Side-chain changes in a nanobody designed against GTP cyclohydrolase

The target was GTP cyclohydrolase from Lactobacillaceae, possibly a single domain of it: MFENNRNRFATYGVIAQIPGELIDQVWSIIDNNLQGIFPLGQTLAFQLTNHNGTISYDYIQDNDVVASFDTDFPSDPGYPDLLLAYDDGENQTILLPDEANNN

The starting binder was this nanobody, numbered sequentially along its chain: QVQLVESGGGLVQAGGSLRLSCAASGFTSGILKVRWYRQAPGKEREWVAAIRWSRGSAYYADSVKGRFTISRDNAKNTVYLQMNSLKPEDTAVYYCNVLRLVSDYDPEDYWGQGTQVTVSA

The two are predicted to dock like this:
């Protein structure tokens, strides 16, 4: 899952709330820090948090934070608390939890 | 089952201090952050402070930075907001908020009932 040979997207809801640089950072974490290290299922969850004025991504597995990745990008109170990455086997999409189609 | 109870609010003179507590019960795992918000009459609710559960990192709104301190007690499942150098502008109902994973990747906000803080001139 999440092989970097598929089409990658972000929803309009994500693009409206988060600068492209932070969206790109999610893909970089998947490719460089998670792939081959953690078993990656169909849905990945990342908590956004403020670490000394900049964004830190917490990778969540089985309802726990299992790894954290600090960035140099400024924090903003308007950013969402959580992002999901979803791989349907053809396309890979970053989305908000309330945009997930769970029904 | 899951419950948040704020306490420690009250009336204090400007320049005084208060310590708010948020006691959390029924949470076994999955806590991501604990936050304090406040709402003054006629205003929108505003974020005040947060503590990241996994590393204990604290962060603050500019209006309270240097005066307020958020902390947690590892033994009591309790989060505190120490408020020093209080100003009349800090008068509000203060709410505790917990961001928690309910199942897998389903985050949920939990809110307390709020505690009133009144700062007199």
């Amino acid at each position: 899952m999440f092989e970097n040979n598929r089409n990658r997207f972000a929803t309009y809801g994500v693009i409206a709330q988060i600068p492209g640089e932070l969206i790109d950072q999610v893909w970089s974490i998947i490719d460089n820090n998670l792939q081959g290290i953690f078993p990656l299922g169909q849905t990945l969850a990342f908590q956004l948090t403020n670490h000394n004025g900049t964004i830190s991504y917490d990778y969540i597995q089985d309802n726990d934070v299992v790894a954290s990745f600090d960035t140099d990008f400024p924090s903003d109170p308007g950013y969402p608390d959580l992002l999901l990455a979803y791989d349907d086997g053809e396309n890979q999409t970053i989305l908000l939890p309330d945009e997930a189609n769970n029904n | 089952q899951v419950q948040l109870v704020e306490s420690g609010g009250g009336l204090v003179q400007a320049g005084g201090s208060l310590r708010l507590s948020c006691a959390a019960s029924g949470f076994t795992s999955g806590i991501l952050k604990v936050r304090w918000y406040r709402q003054a009459p006629g205003k929108e609710r505003e974020w005040v402070a947060a503590i990241r559960w996994s590393r204990g990192s604290a962060y603050y709104a500019d209006s309270v930075k240097g005066r307020f301190t958020i902390s947690r007690d590892n033994a009591k499942n309790t989060v505190y907001l120490q408020m020093n150098s209080l100003k009349p502008e800090d008068t509000a109902v203060y709410y505790c908020n917990v961001l928690r994973l309910v199942s897998d990747y389903d985050p949920e906000d939990y809110w307390g009932q709020g505690t009133q803080v009144t700062v007199s001139a």

All structures and binding outcomes described here were predicted by computation, not measured.

The first candidate carried R52N in CDR2, which was predicted to improve binding greatly. The arginine had formed a salt bridge with target D58 and hydrogen bonds to S56 and S68. The asparagine gave these up, stayed against T49 and hydrogen-bonded to Q47. Meanwhile binder S54 bonded to target D58, and binder R55 reached target H51. The shorter side chain probably let its neighbors settle against the target. This candidate became the parent, the design on which further mutations were made.

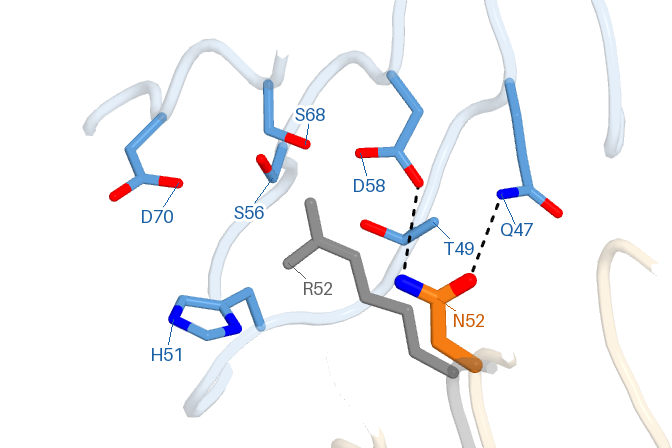
R52N, with the old side chain in gray, the new one in orange, and target residues including Q47, T49 and D58 in blue. Dashes in these pictures mark polar contacts in a single prediction; only those that persist from model to model count as bonds in the text.

R35P in CDR1 gave a binder likely on par with the parent. Proline made no lasting contact in place of the arginine's salt bridge to target D81, and nearby hydrogen bonds rearranged. That bridge appeared dispensable, perhaps because binder K33 also paired with D81. The mutation was not kept.

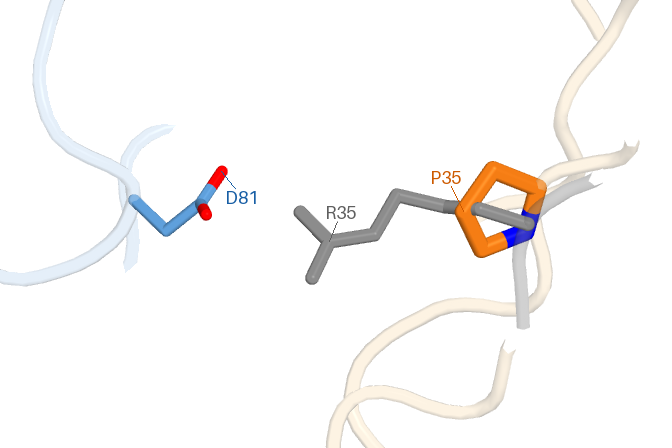
R35P beside target D81.

With N52Q, the target was expected to find the nanobody a much looser partner. Glutamine still lay against target T49, but hydrogen-bonded to T49 and D58 instead of Q47. Since both arginine and glutamine fared worse than asparagine, the position seemed to need a short side chain more than additional polar contacts. N52 stayed.

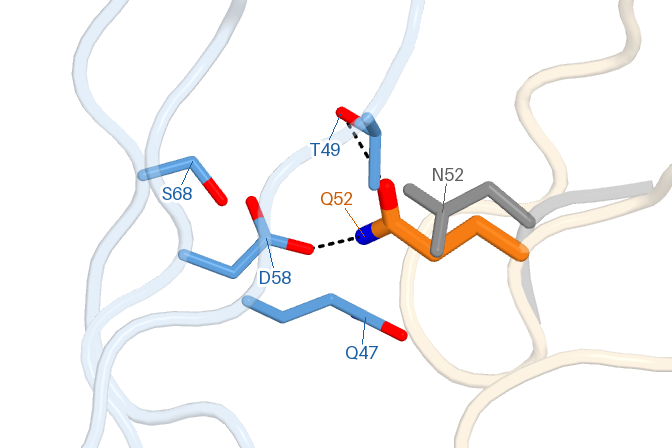
N52Q among target Q47, T49, D58 and S68.

The variant combining K33N in CDR1 with R55N in CDR2 fell far below the parent in predicted binding. Binder K33 had paired with target D81 and bonded to the L48 backbone, while binder R55 had engaged target H51, S68 and D70. The variant could not be placed reliably on the target. Removing positive charge opposite these aspartates was a plausible cause, but neither mutation could be blamed individually, and both were dropped.

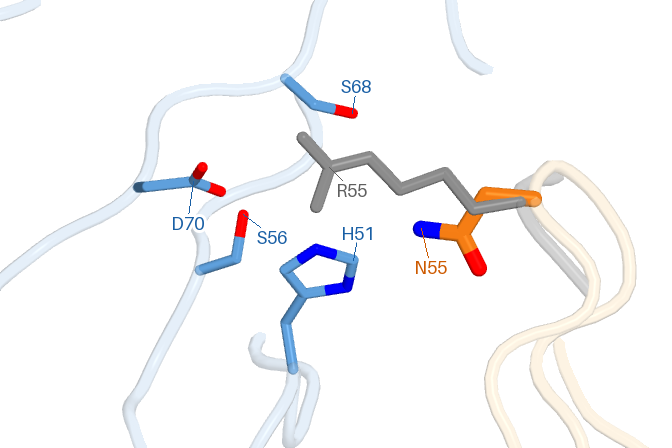
R55N, overlaid on the parent's pose, near target H51, S68 and D70.

Making D104Y in CDR3 left predicted binding essentially untouched. The aspartate had only grazed target N63, and the tyrosine found no consistent partner. An aromatic ring apparently offered little at this edge of the interface, and D104 remained.

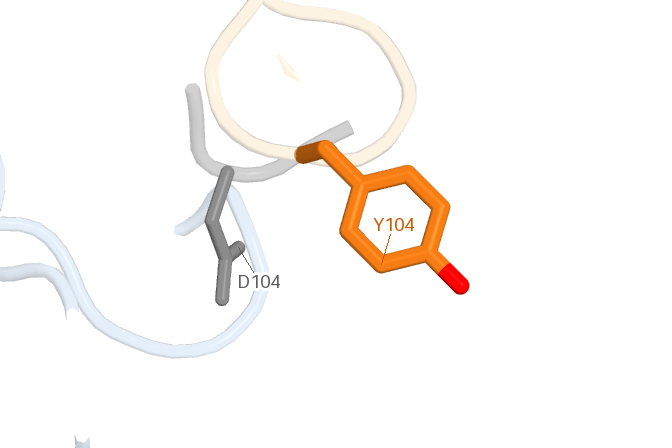
D104Y, with the parent overlaid on the new pose and no target residue close enough to draw.

K33R yielded a nanobody likely to bind about as well as the parent. Arginine preserved the salt bridge to target D81 and the hydrogen bond to the L48 backbone, and bonded to Q47, which binder N52 released. Either long, basic side chain seemed to serve, and the lysine was retained.

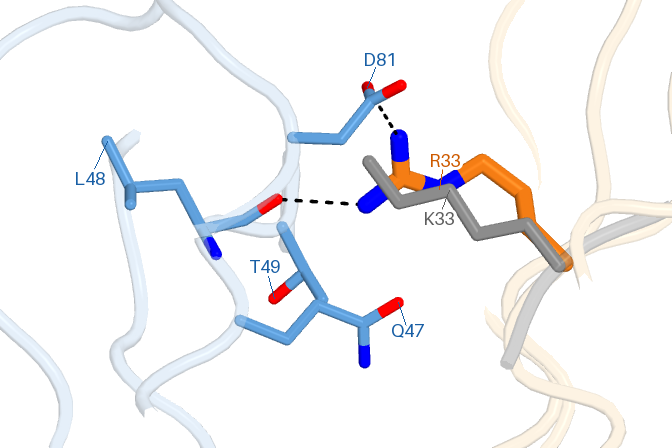
K33R with target Q47, L48 and D81.

With L101T in CDR3, the target was predicted to meet a largely unchanged partner. Leucine had rested against target I60 and N63, whereas the smaller threonine reached only N63. The backbone of binder D104 gained a hydrogen bond to that asparagine, possibly offsetting the lost hydrophobic contact. The parent stood.

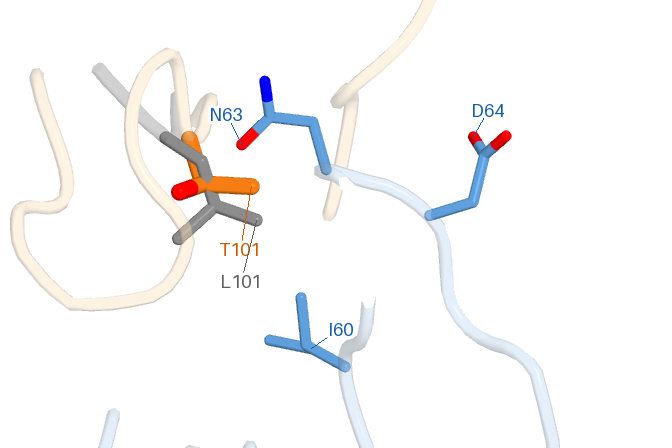
L101T near target I60, N63 and D64.

The L32G variant, altered in CDR1, underperformed the parent by a wide margin in modelled binding. Leucine had nestled against target Q47 and I60, and with glycine no dependable arrangement of the complex emerged. Removing the side chain probably stripped away a close-fitting nonpolar contact and may also have loosened the loop. L32 was kept.

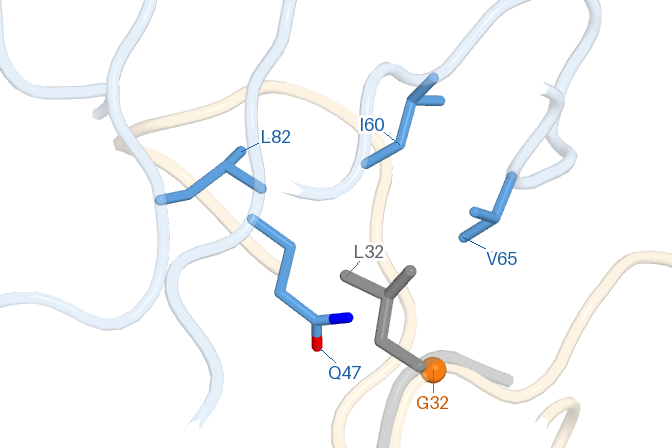
L32G, overlaid on the parent's pose, with target Q47, I60, V65 and L82.

Introducing Y105V in CDR3 compromised predicted binding. Tyrosine had spanned target T43 and L84, but valine touched only L84. Although hydrophobic, valine was apparently too small to cover this stretch of strand surface as the ring had, and it was not adopted.

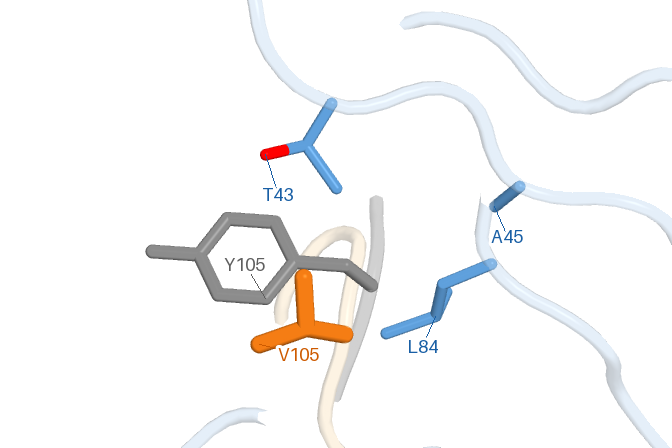
Y105V over target T43, A45 and L84.

R55K made for what was likely a far poorer binder than the parent. Arginine had lain against target H51 and S68, hydrogen-bonding to H51 and pairing with D70. Lysine turned to S56, S68 and D58, much as R52 had in the starting design, and binder S54 lost its bond to D58. Charge alone was evidently insufficient, and arginine's broad, flat guanidinium group probably mattered for bridging H51 and D70. R55 stayed.

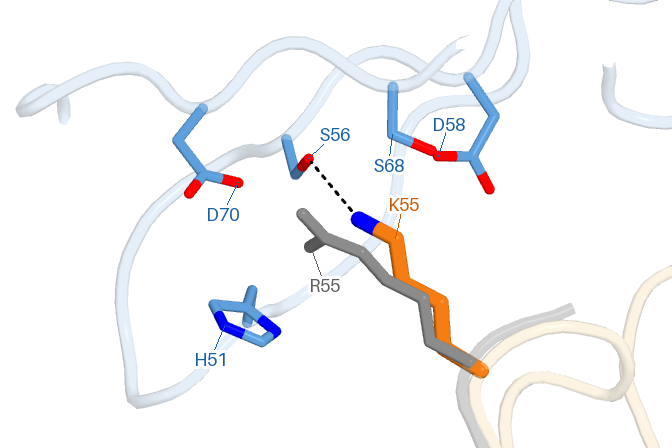
R55K among target H51, S56, D58, S68 and D70.

Given R55Y, the target was expected to find a much looser partner. No trustworthy binding pose was obtained, so the new contacts could not be read. Tyrosine offered a flat surface but no charge for target D70, while lysine had offered charge without flatness, suggesting that the site favored both together. The parent was unchanged.

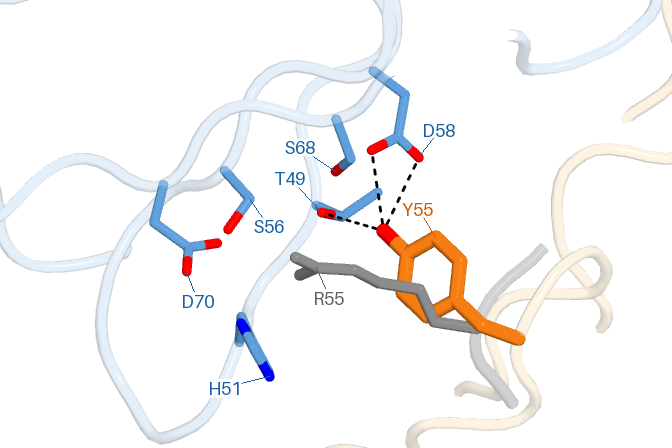
R55Y near target H51, S68 and D70.

The variant carrying R35N and L101I together outperformed the parent in predicted binding. N35 relinquished the salt bridge to target D81 without a steady replacement. I101 held the leucine's contacts with target I60 and N63 and also reached L82. Elsewhere, binder L32 gained a backbone hydrogen bond to target Q47, binder N52 switched from Q47 to the N50 backbone, and binder S57 met target H51, while binder K33 let go of Q47 and L48. Broader hydrophobic contact may have helped, but neither mutation was tested alone. Both passed into the new parent.

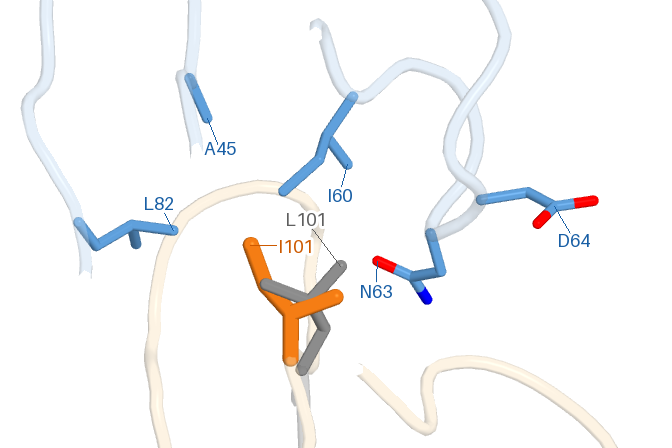
L101I with target I60, N63 and L82.

Adding S103N in CDR3 improved predicted binding. Serine and asparagine both hydrogen-bonded to target N63 through their own backbone, so the contacts did not explain the gain. Asparagine may have suited the loop's bound shape better. This candidate became the parent.

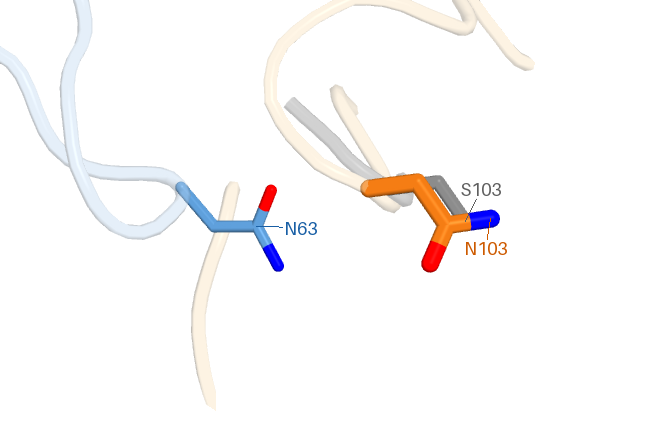
S103N beside target N63.

L32F produced a likely much poorer binder than the parent. Leucine had fitted against target Q47 and I60, its backbone bonded to Q47, but the phenylalanine variant had no credible pose. The ring was probably too bulky for a space that glycine had left unfilled, and it was not carried forward.

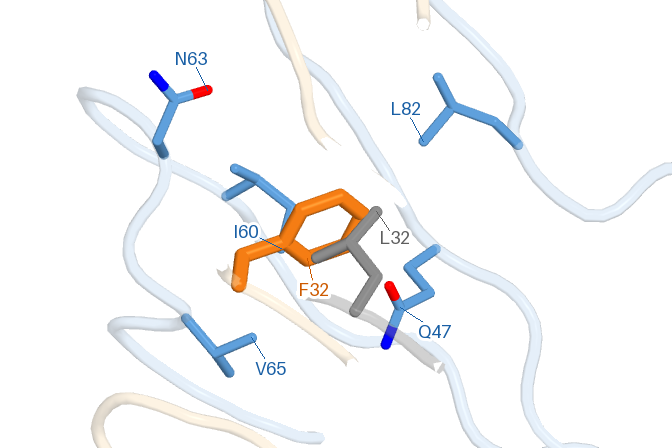
L32F among target Q47, I60, V65 and L82.

With L32I, the target was predicted to find a far looser partner. Isoleucine kept the backbone bond and side-chain contact with target Q47 but traded I60 for L82, and binder R55 lost touch with target S68. Because isoleucine matches leucine in size but branches closer to the backbone, the site appeared to select for shape as well as volume. L32 remained.

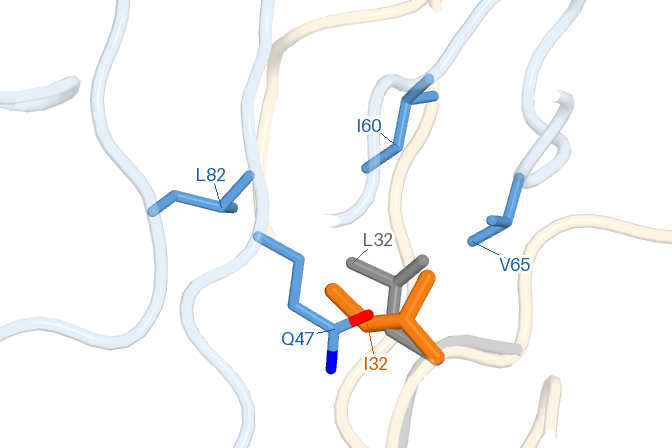
L32I among target Q47, I60, V65 and L82.

The L99R variant, changed in CDR3, trailed the parent in computed binding. Leucine had leaned against target D81, and arginine formed a salt bridge with it. However, binder L32 lost its hydrogen bond to target Q47, and binder N52 its bond to the N50 backbone. The new ion pair seemed to come at the cost of the surrounding fit, and L99 was retained.

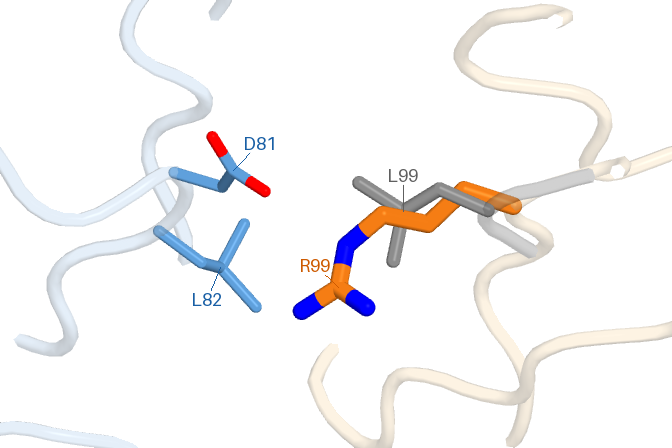
L99R beside target D81 and L82.

The best design overall combined R35N, R52N, L101I and S103N, had a confidently modelled interface, and was predicted to bind far better than the starting nanobody: QVQLVESGGGLVQAGGSLRLSCAASGFTSGILKVNWYRQAPGKEREWVAAINWSRGSAYYADSVKGRFTISRDNAKNTVYLQMNSLKPEDTAVYYCNVLRIVNDYDPEDYWGQGTQVTVSA

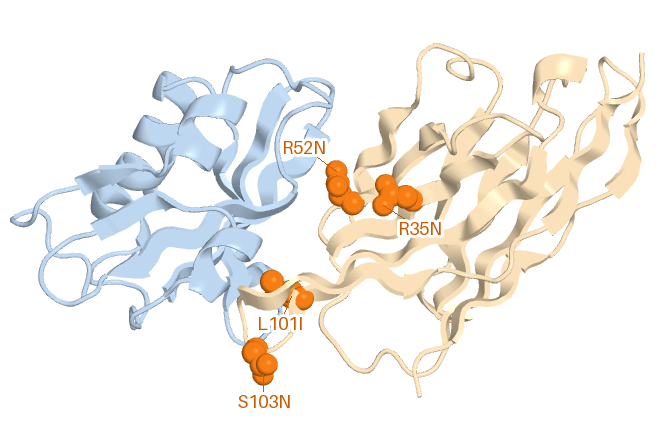
The final complex, with the target in pale blue, the binder in pale orange, and side chains differing from the start as orange spheres.

The predictions favored a binder that matched the target's strand surface closely in shape. Binder position 32 called for leucine against target Q47 and I60, position 52 for a short polar asparagine beside T49, and position 55 for arginine between H51 and D70. Tyrosine at binder position 105 covered target T43 and L84, and leucine was preferred to arginine at 99. Either lysine or arginine at 33 could pair with target D81. Asparagine was favored over serine at 103, and isoleucine at 101 was favored in combination with N35, while positions 35, 101 and 104 each tolerated a quite different side chain.

The changes to avoid, on these predictions, were a smaller, bulkier or differently branched residue at binder position 32, a longer one at 52, replacement of R55 even by lysine, and a small side chain at 105. Salt bridges were not worth pursuing for their own sake: those from positions 35 and 52 could be given up, and the one added at 99 came with weaker predicted binding.